# Shaping a nanobody against phenylacetic acid degradation b

Our target is phenylacetic acid degradation b from Bacillales, or possibly one domain of it: MNTKKKSLCVYDVFTRIKRGDDLVHIGSVEAETEELAKVYASFTYDEEKWVEMLVVKRDQIYWIRKPEALLEKEEA

Our starting binder is this nanobody: EVQLVESGGRLVRTGGSLRLSCAASGLNSKRHLFSWFRQAPGKEREVVADIDPARDVTWHADFVKGRFTISRDNAKNTVYLQMNSLKPEDTAVYYCARLRRKNKKLELHWGQGTQVTVSS

Predicted complex (target, then binder):
Amino acid sequence: MNTKKKSLCVYDVFTRIKRGDDLVHIGSVEAETEELAKVYASFTYDEEKWVEMLVVKRDQIYWIRKPEALLEKEEA
Amino acid sequence: EVQLVESGGRLVRTGGSLRLSCAASGLNSKRHLFSWFRQAPGKEREVVADIDPARDVTWHADFVKGRFTISRDNAKNTVYLQMNSLKPEDTAVYYCARLRRKNKKLELHWGQGTQVTVSS
């Protein structure tokens, strides 16, 4: 009666580089849990930011204004 | 292959202190991160602290800041977790974990865990 292996979720990674920087999306990681995502992000994106780093599970991001225009995504 | 062996878990009283050790044989690569995780009964495993020994950089979860300190002894190839001001809610199995990049993929290894029990 074992729980199935958790599926991977995508977590978006944001950082703030000090000295007037905004919080910037720098990439993503895949992890089975939020706790693993924290570790994976810290390890993966370790070259330039140290001050602030956070992850957000992608399916927990709720856009207020999102350019859902198919034109923008399909132009490529 | 790196093996991780935790030790030091035991029963302690509230307010007490304890130091956990993680022996990491074969520890000579520069691009590794070591972490302590814990898992209380019925709860998901949660990260407690990280250390990048090559860069001497550490991180601690908010729920342990000021109480727990991750450290390492390079000569002994050992990572430590010093736990002070212990509370019953710190009761859990504590795991040492090693994260490395292999072939552009992340590879995570776990130790067997060591039980910490904090009594009133």
């Amino acid at each position: 009666m074992n729980t199935k292996k958790k599926s991977l979720c995508v977590y978006d990674v944001f950082t703030r580089i000090k000295r007037g920087d905004d919080l910037v999306h720098i990439g993503s990681v895949e992890a089975e849990t939020e706790e693993l995502a924290k570790v994976y992000a810290s390890f993966t994106y370790d070259e330039e930011k140290w001050v602030e780093m956070l992850v957000v599970k992608r399916d927990q991001i709720y856009w207020i204004r999102k350019p859902e225009a198919l034109l923008e995504k399909e132009e490529a | 292959e790196v093996q991780l062996v935790e030790s030091g878990g035991r029963l302690v009283r509230t307010g007490g202190s304890l130091r956990l050790s993680c022996a990491a044989s074969g520890l000579n690569s520069k691009r590794h991160l070591f972490s302590w995780f814990r898992q209380a009964p019925g709860k998901e495993r949660e990260v407690v602290a990280d250390i990048d020994p090559a860069r001497d950089v550490t991180w601690h979860a908010d729920f342990v800041k000021g109480r727990f300190t991750i450290s390492r002894d390079n000569a002994k190839n050992t990572v430590y977790l010093q736990m002070n001001s212990l509370k019953p809610e710190d009761t859990a199995v504590y795991y040492c974990a090693r994260l490395r990049r292999k072939n552009k993929k992340l590879e995570l290894h776990w130790g067997q865990g060591t039980q910490v029990t904090v009594s009133s």

Let's look at the site. A target helix displays Leu36, Val39, Tyr40 and Phe43 among the more polar Glu35, Lys38, Ser42 and Thr44. It leads into a charged loop, Asp46, Glu47, Glu48 and Lys49, with Leu8 and Glu30 nearby.

Every structure here, and the effect of every mutation, is inferred from computer prediction rather than measured. Numbering runs sequentially along each chain, not by an antibody scheme. Each step mutates the best binder so far, which I'll call the reference. We begin with one that cannot be reliably placed on the target.

## CDR3 and its neighboring loops

Changing lysine 102 to glutamate, in the binder's CDR3, is expected to leave affinity about the same. The glutamate finds no consistent partner on the target, which may be why reversing the charge matters so little. We keep the starting design.

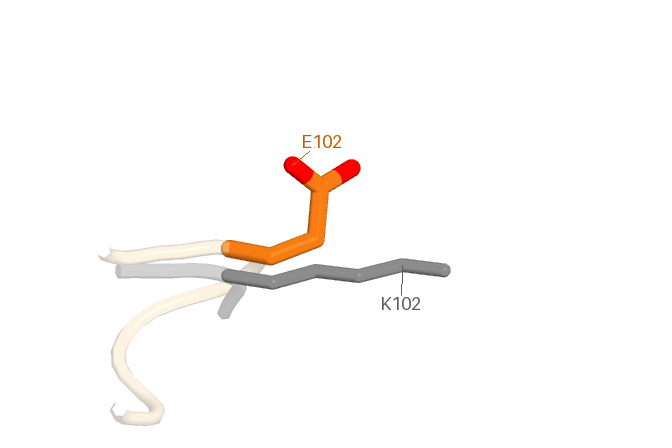
Lysine 102 to glutamate, old side chain gray and new orange; target residues are blue in these close-ups, though none is near enough to draw here. In every panel, a dashed line is a polar contact in that particular model; the description keeps to bonds found in a majority of the models.

The bottom line on valine 57 to threonine in CDR2, with leucine 106 to proline in CDR3: poorer predicted binding. One adds a hydroxyl and the other restricts the backbone, but neither design has a trustworthy pose, so contacts offer no explanation. We drop the pair.

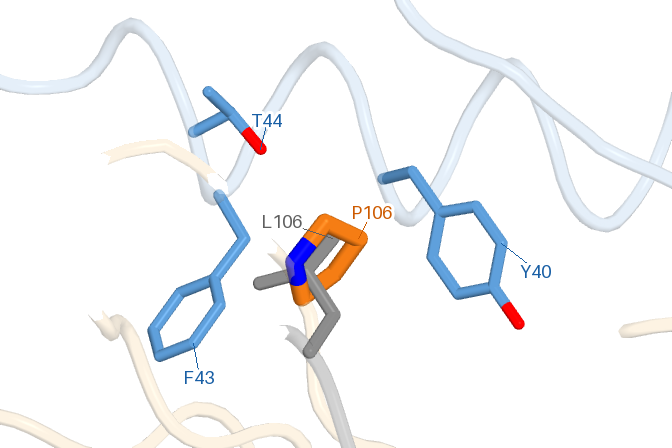
Leucine 106 to proline, with target Tyr40, Phe43 and Thr44.

Here is the call for arginine 100 to tyrosine plus lysine 105 to arginine, both in CDR3: predicted binding is up. A pose now emerges, with Tyr100 grazing target Phe43 and Arg105 making no lasting contact. An aromatic ring may suit that hydrophobic surface better than a charge, but so light a touch explains little, and we can't divide the credit. This becomes the reference.

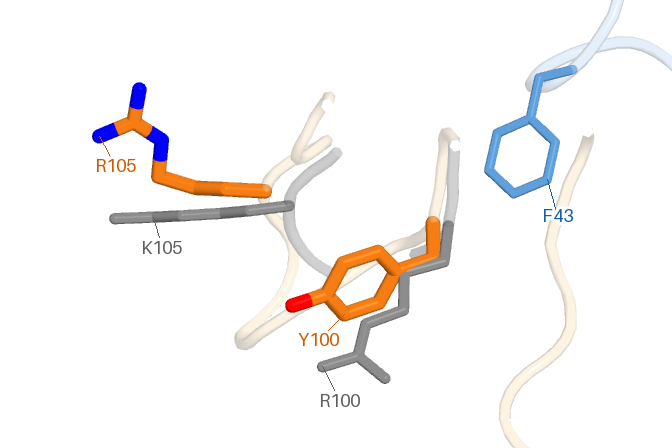
Arginine 100 to tyrosine and lysine 105 to arginine, with target Phe43.

Versus that reference, the variant with arginine 31 to aspartate in CDR1 and leucine 106 to proline is predicted to be a far weaker binder. Arg31 rests against target Phe43 and forms a salt bridge with Asp46, while Leu106 covers target Tyr40 and Phe43. With both replaced, the pose becomes uncertain. Aspartate might repel target Asp46, though this step doesn't isolate it.

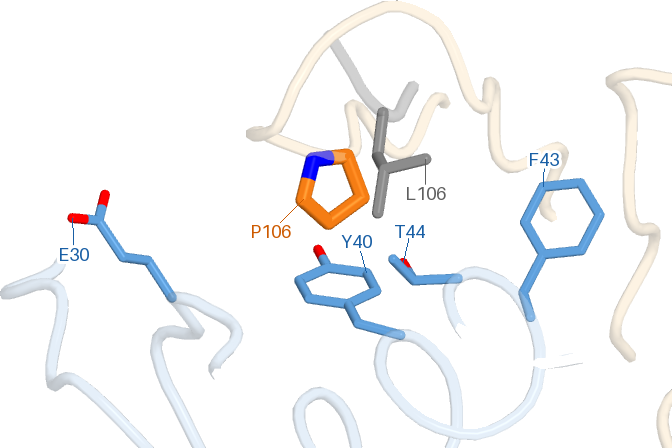
Leucine 106 to proline, with target Glu30, Tyr40, Phe43 and Thr44.

Arginine 31 to serine and leucine 99 to tryptophan, placed in the reference, shift predicted binding unfavorably. Serine cannot keep the salt bridge, and tryptophan may be too bulky where Leu99, in CDR3, meets target Val39, Tyr40 and Phe43. No dependable pose remains, and we keep neither.

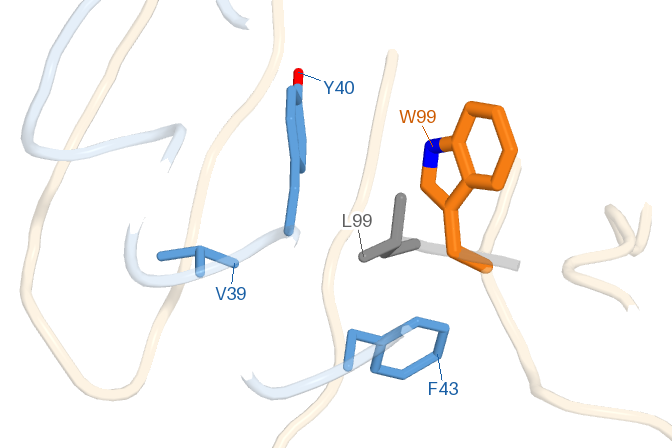
Leucine 99 to tryptophan, with target Val39, Tyr40 and Phe43.

## CDR1 and CDR2 at the end of the helix

Changing histidine 32 to tyrosine in CDR1 is expected to leave affinity essentially intact. Either ring only brushes target Phe43, so the larger one appears to add nothing useful. Histidine stays.

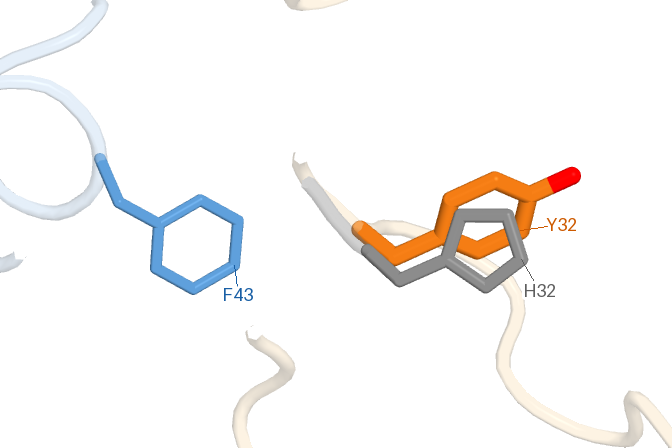
Histidine 32 to tyrosine, with target Phe43.

The bottom line on leucine 33 to histidine in CDR1, with aspartate 52 to asparagine in CDR2: improved predicted binding. Leu33 contacts only target Phe43, whereas histidine also reaches Ser42. Asp52 sits close to target Asp46, two negative charges together; asparagine has nearly the same shape without the charge, and hydrogen bonds to it. Trading repulsion for a bond plausibly helps, although either mutation could contribute.

The surroundings shift too. Binder Trp59 now leans on target Lys38 and hydrogen bonds to Ser42, and binder Arg105 meets target Leu8, while binder Arg31 loses its packing and salt bridge. We carry both mutations forward.

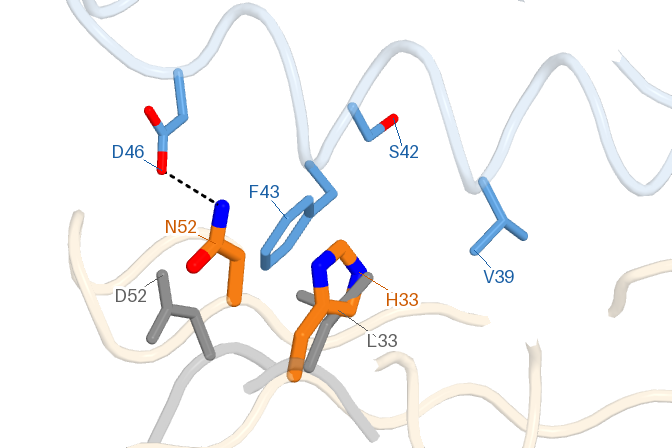
Leucine 33 to histidine and aspartate 52 to asparagine, with target Val39, Ser42, Phe43 and Asp46.

## The hydrophobic face of the helix

Here is the call for leucine 106 to tryptophan: predicted binding is down. Tryptophan keeps the packing on target Tyr40 and Phe43 and adds hydrogen bonds to Thr44 and the Tyr40 backbone. Binder Asp50 also settles against target Val39 and Phe43. But binder Trp59 and Arg105 lose the contacts they just gained. Perhaps the big ring displaces the binder, costing more elsewhere than it earns locally. The reference stands.

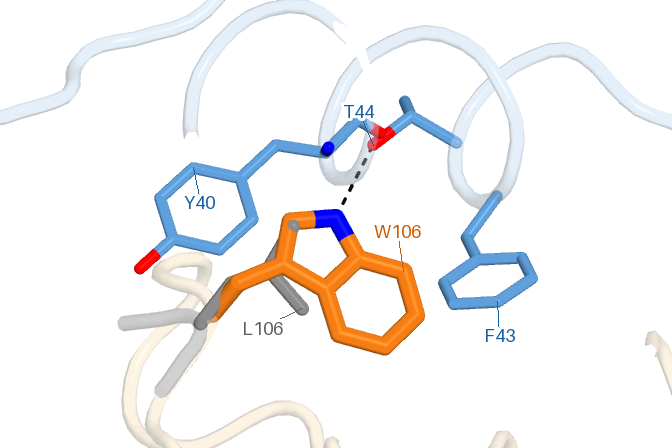
Leucine 106 to tryptophan, with target Tyr40, Phe43 and Thr44.

Against the reference, the variant with asparagine 52 to threonine and leucine 99 to aspartate is predicted to be the weaker binder. Its pose is unresolved. Threonine may be too short to reproduce the hydrogen bond to target Asp46, and aspartate puts a charge where leucine lies against target Tyr40 and Phe43. We discard both.

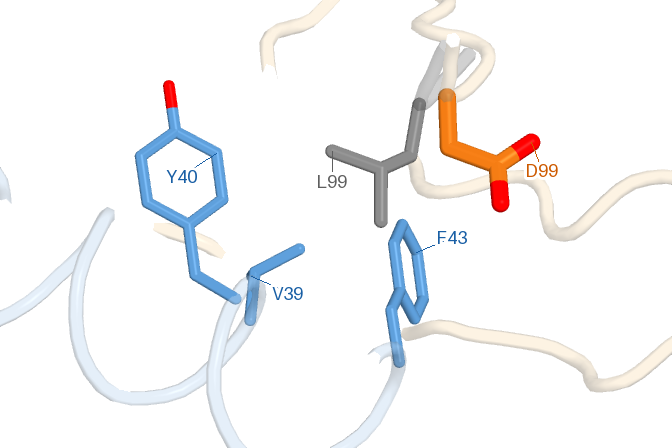
Leucine 99 to aspartate, with target Val39, Tyr40 and Phe43.

Serine 35 to isoleucine in CDR1 and glutamate 107 to valine in CDR3, placed in the reference, shift predicted binding sharply for the worse. The original residues only skim target Val39 and Tyr40, respectively, yet the variant has no settled pose. Branched hydrophobic side chains may fit poorly here, but those faint contacts don't explain so large a loss.

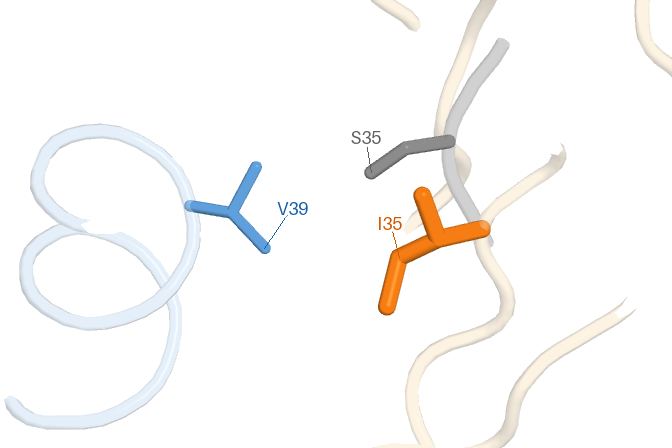
Serine 35 to isoleucine, with target Val39.

Changing arginine 55 to alanine in CDR2, along with leucine 106 to methionine, is expected to lower affinity greatly. Alanine removes a long, positive side chain lying against target Asp46, and methionine brings a more flexible one to target Tyr40 and Phe43. Either could be why the binder can no longer be placed with confidence.

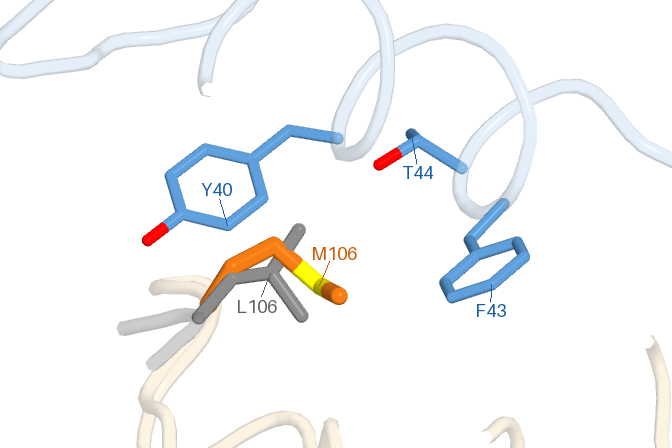
Leucine 106 to methionine, with target Tyr40, Phe43 and Thr44.

The bottom line on leucine 99 to tryptophan, this time alone: much poorer predicted binding. Leucine's packing on target Tyr40 and Phe43 gives way to an uncertain pose, and now we can blame a single mutation. Both residues are hydrophobic, so I infer that size or shape is the problem.

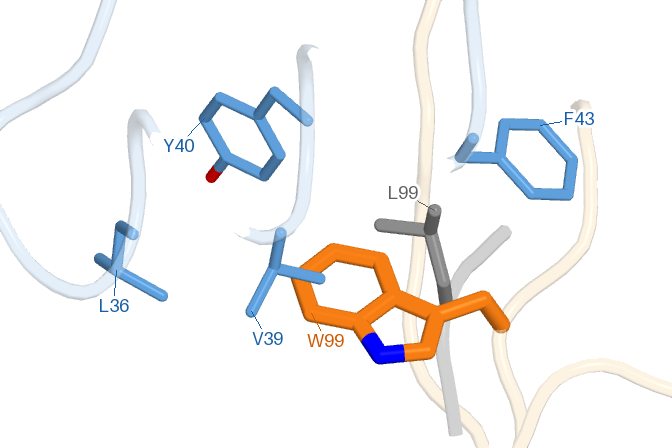
Leucine 99 to tryptophan, with target Leu36, Val39, Tyr40 and Phe43.

Here is the call for serine 35 to methionine plus leucine 99 to tyrosine: predicted binding is far down. Both side chains grow, one beside target Val39 and the other against target Tyr40 and Phe43. Crowding would fit what we've seen at both positions, though we have no reliable pose to check.

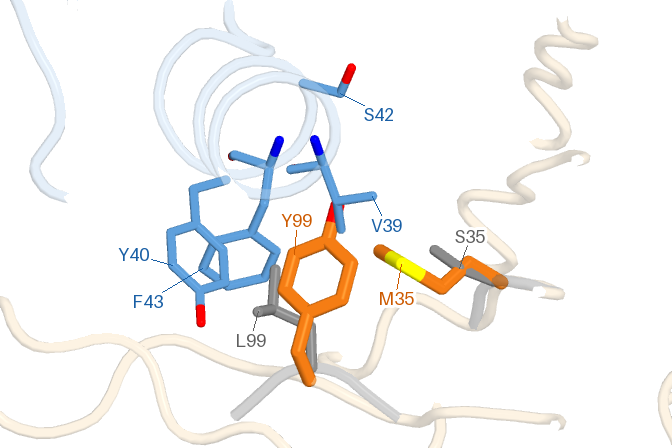
Leucine 99 to tyrosine and serine 35 to methionine, overlaid on the reference pose, with target Val39, Tyr40, Ser42 and Phe43.

Versus the reference, the variant with histidine 33 to tyrosine and leucine 99 to isoleucine is predicted to bind more weakly. Tyr33 still contacts target Ser42 and Phe43. Ile99 keeps target Phe43 but trades Tyr40 for Val39, and binder Trp59 loses its hold on target Lys38 and Ser42. Even conservative changes seem able to alter how the binder sits. We keep neither.

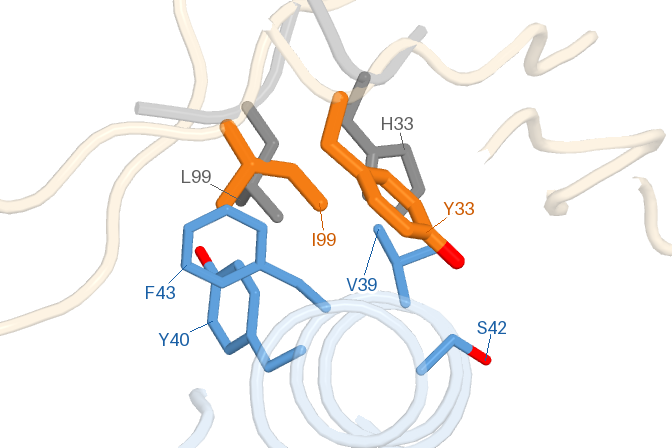
Leucine 99 to isoleucine and histidine 33 to tyrosine, with target Val39, Tyr40, Ser42 and Phe43.

## Around the target's Val39, Ser42 and Phe43

Arginine 101 to methionine, placed in the reference's CDR3, shifts predicted binding very unfavorably. Arg101 makes only glancing contact with target Phe43, yet replacing it leaves the pose in doubt. That contact doesn't account for the result; perhaps the positive charge complements this acidic site, or the arginine supports its own loop.

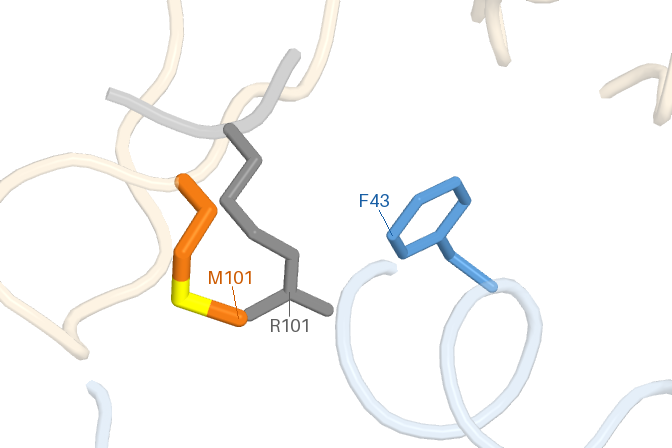
Arginine 101 to methionine, with target Phe43.

Changing aspartate 50 to glutamate in CDR2, together with arginine 101 to aspartate, is expected to lower affinity steeply. Asp50 lightly touches target Val39 and Ser42, and the variant has no clear pose to show where the longer glutamate goes. Losing Arg101 may be enough, given the previous step, so we can't judge the glutamate separately.

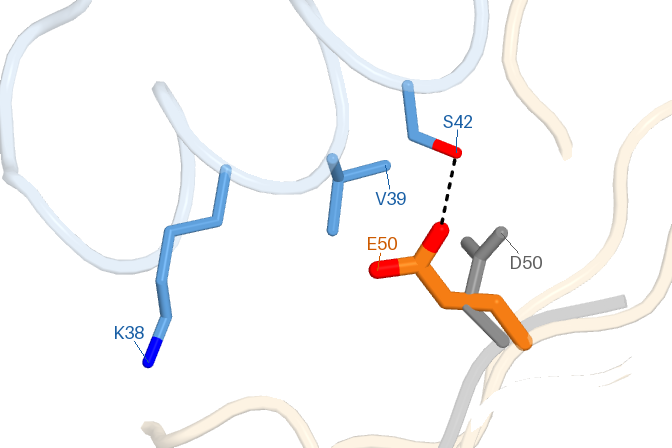
Aspartate 50 to glutamate, with target Lys38, Val39 and Ser42.

The bottom line on serine 35 to tryptophan with arginine 55 to glutamate: far poorer predicted binding. Again the placement is unreliable. Tryptophan may overfill serine's space beside target Val39, and glutamate could repel target Asp46, which the arginine rests against. The reference is unchanged.

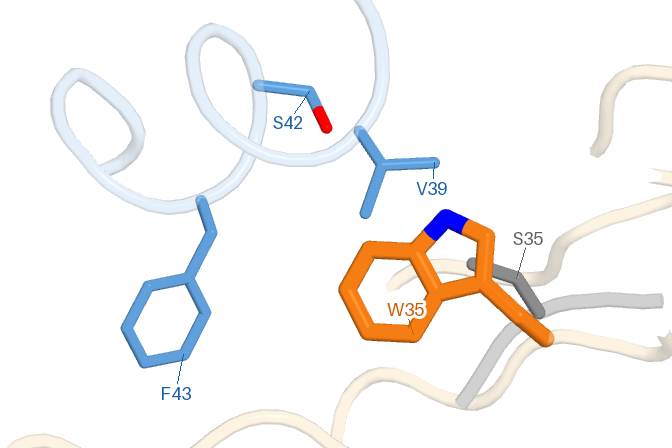
Serine 35 to tryptophan, with target Val39, Ser42 and Phe43.

Here is the call for histidine 33 back to leucine, plus leucine 108 to glutamine in CDR3: predicted binding is sharply down. We give up histidine's fit against target Ser42 and Phe43, make a light hydrophobic contact with target Leu36 and Tyr40 polar, and lose a convincing pose. Because two things change, this doesn't establish that histidine drives the earlier gain.

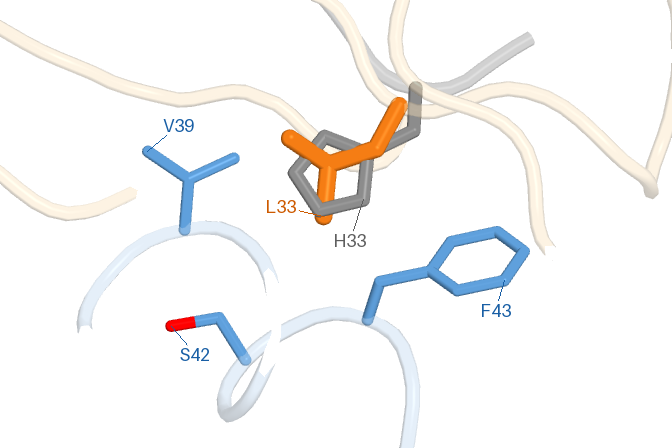
Histidine 33 to leucine, overlaid on the reference pose, with target Val39, Ser42 and Phe43.

Versus the reference, the variant with leucine 106 to proline alone is predicted to be a far stronger binder. Proline sits against target Tyr40 and Phe43, as leucine does, and the new contacts appear over in CDR2. Asn52 hydrogen bonds to the backbone of target Ser42, Ala54 meets target Asp46, and Arg55 hydrogen bonds to the backbone of target Glu47. Binder Arg105 lets go of target Leu8.

A compact, stiff residue in CDR3 may let the whole binder seat better. Remember that this same mutation appears in two losing steps, each with a second mutation and an earlier reference. Those partners may mask its benefit, or it may need the changes adopted since. We keep it.

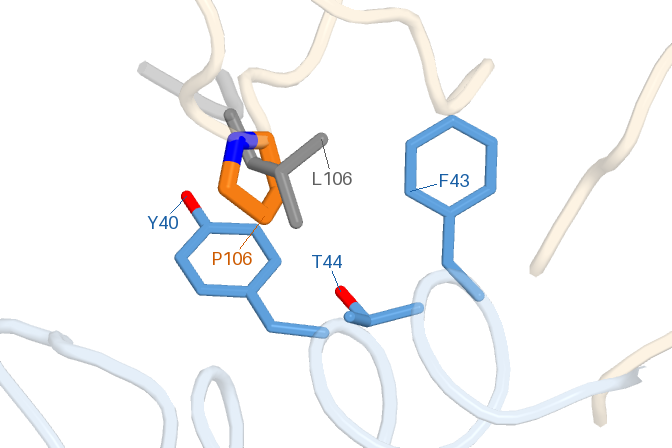
Leucine 106 to proline, with target Tyr40, Phe43 and Thr44.

## The interface as a whole

That gives us the best design overall: EVQLVESGGRLVRTGGSLRLSCAASGLNSKRHHFSWFRQAPGKEREVVADINPARDVTWHADFVKGRFTISRDNAKNTVYLQMNSLKPEDTAVYYCARLYRKNKRPELHWGQGTQVTVSS

It carries leucine 33 to histidine, aspartate 52 to asparagine, arginine 100 to tyrosine, lysine 105 to arginine and leucine 106 to proline. It is predicted to bind far better than the start, with moderate confidence in the modelled interface.

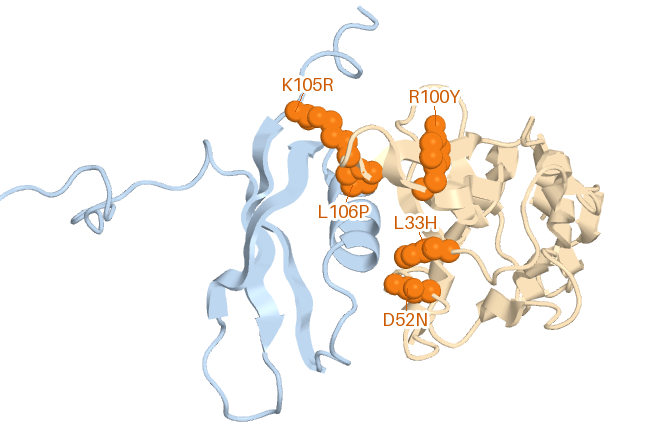
The whole final complex, target pale blue and binder pale orange, with side chains that differ from the start as orange spheres.

So what does this target want? The predictions favor modestly sized hydrophobic residues over its Tyr40 and Phe43: binder Leu99 and Pro106 cover both, Leu108 adds to Tyr40, and His33 spans target Ser42 and Phe43. The binder's framework extends the patch, with Phe37, Val47 and Trp110 between them covering target Leu36 and Val39.

Toward the charged loop, they favor hydrogen bond donors: neutral Asn52 facing target Asp46, Arg55 along target Glu47 to Lys49, and Trp59 at target Ser42. They also favor keeping binder Arg101 beside target Phe43. Binder Arg105 forms a salt bridge with target Glu30, though its own contribution is untested.

They argue against tryptophan at binder positions 99 and 106, and against methionine at 101. More tentatively, since the evidence comes from paired mutations, they discourage other replacements for Leu99, enlarging Ser35, and placing acidic side chains near the target's Asp46.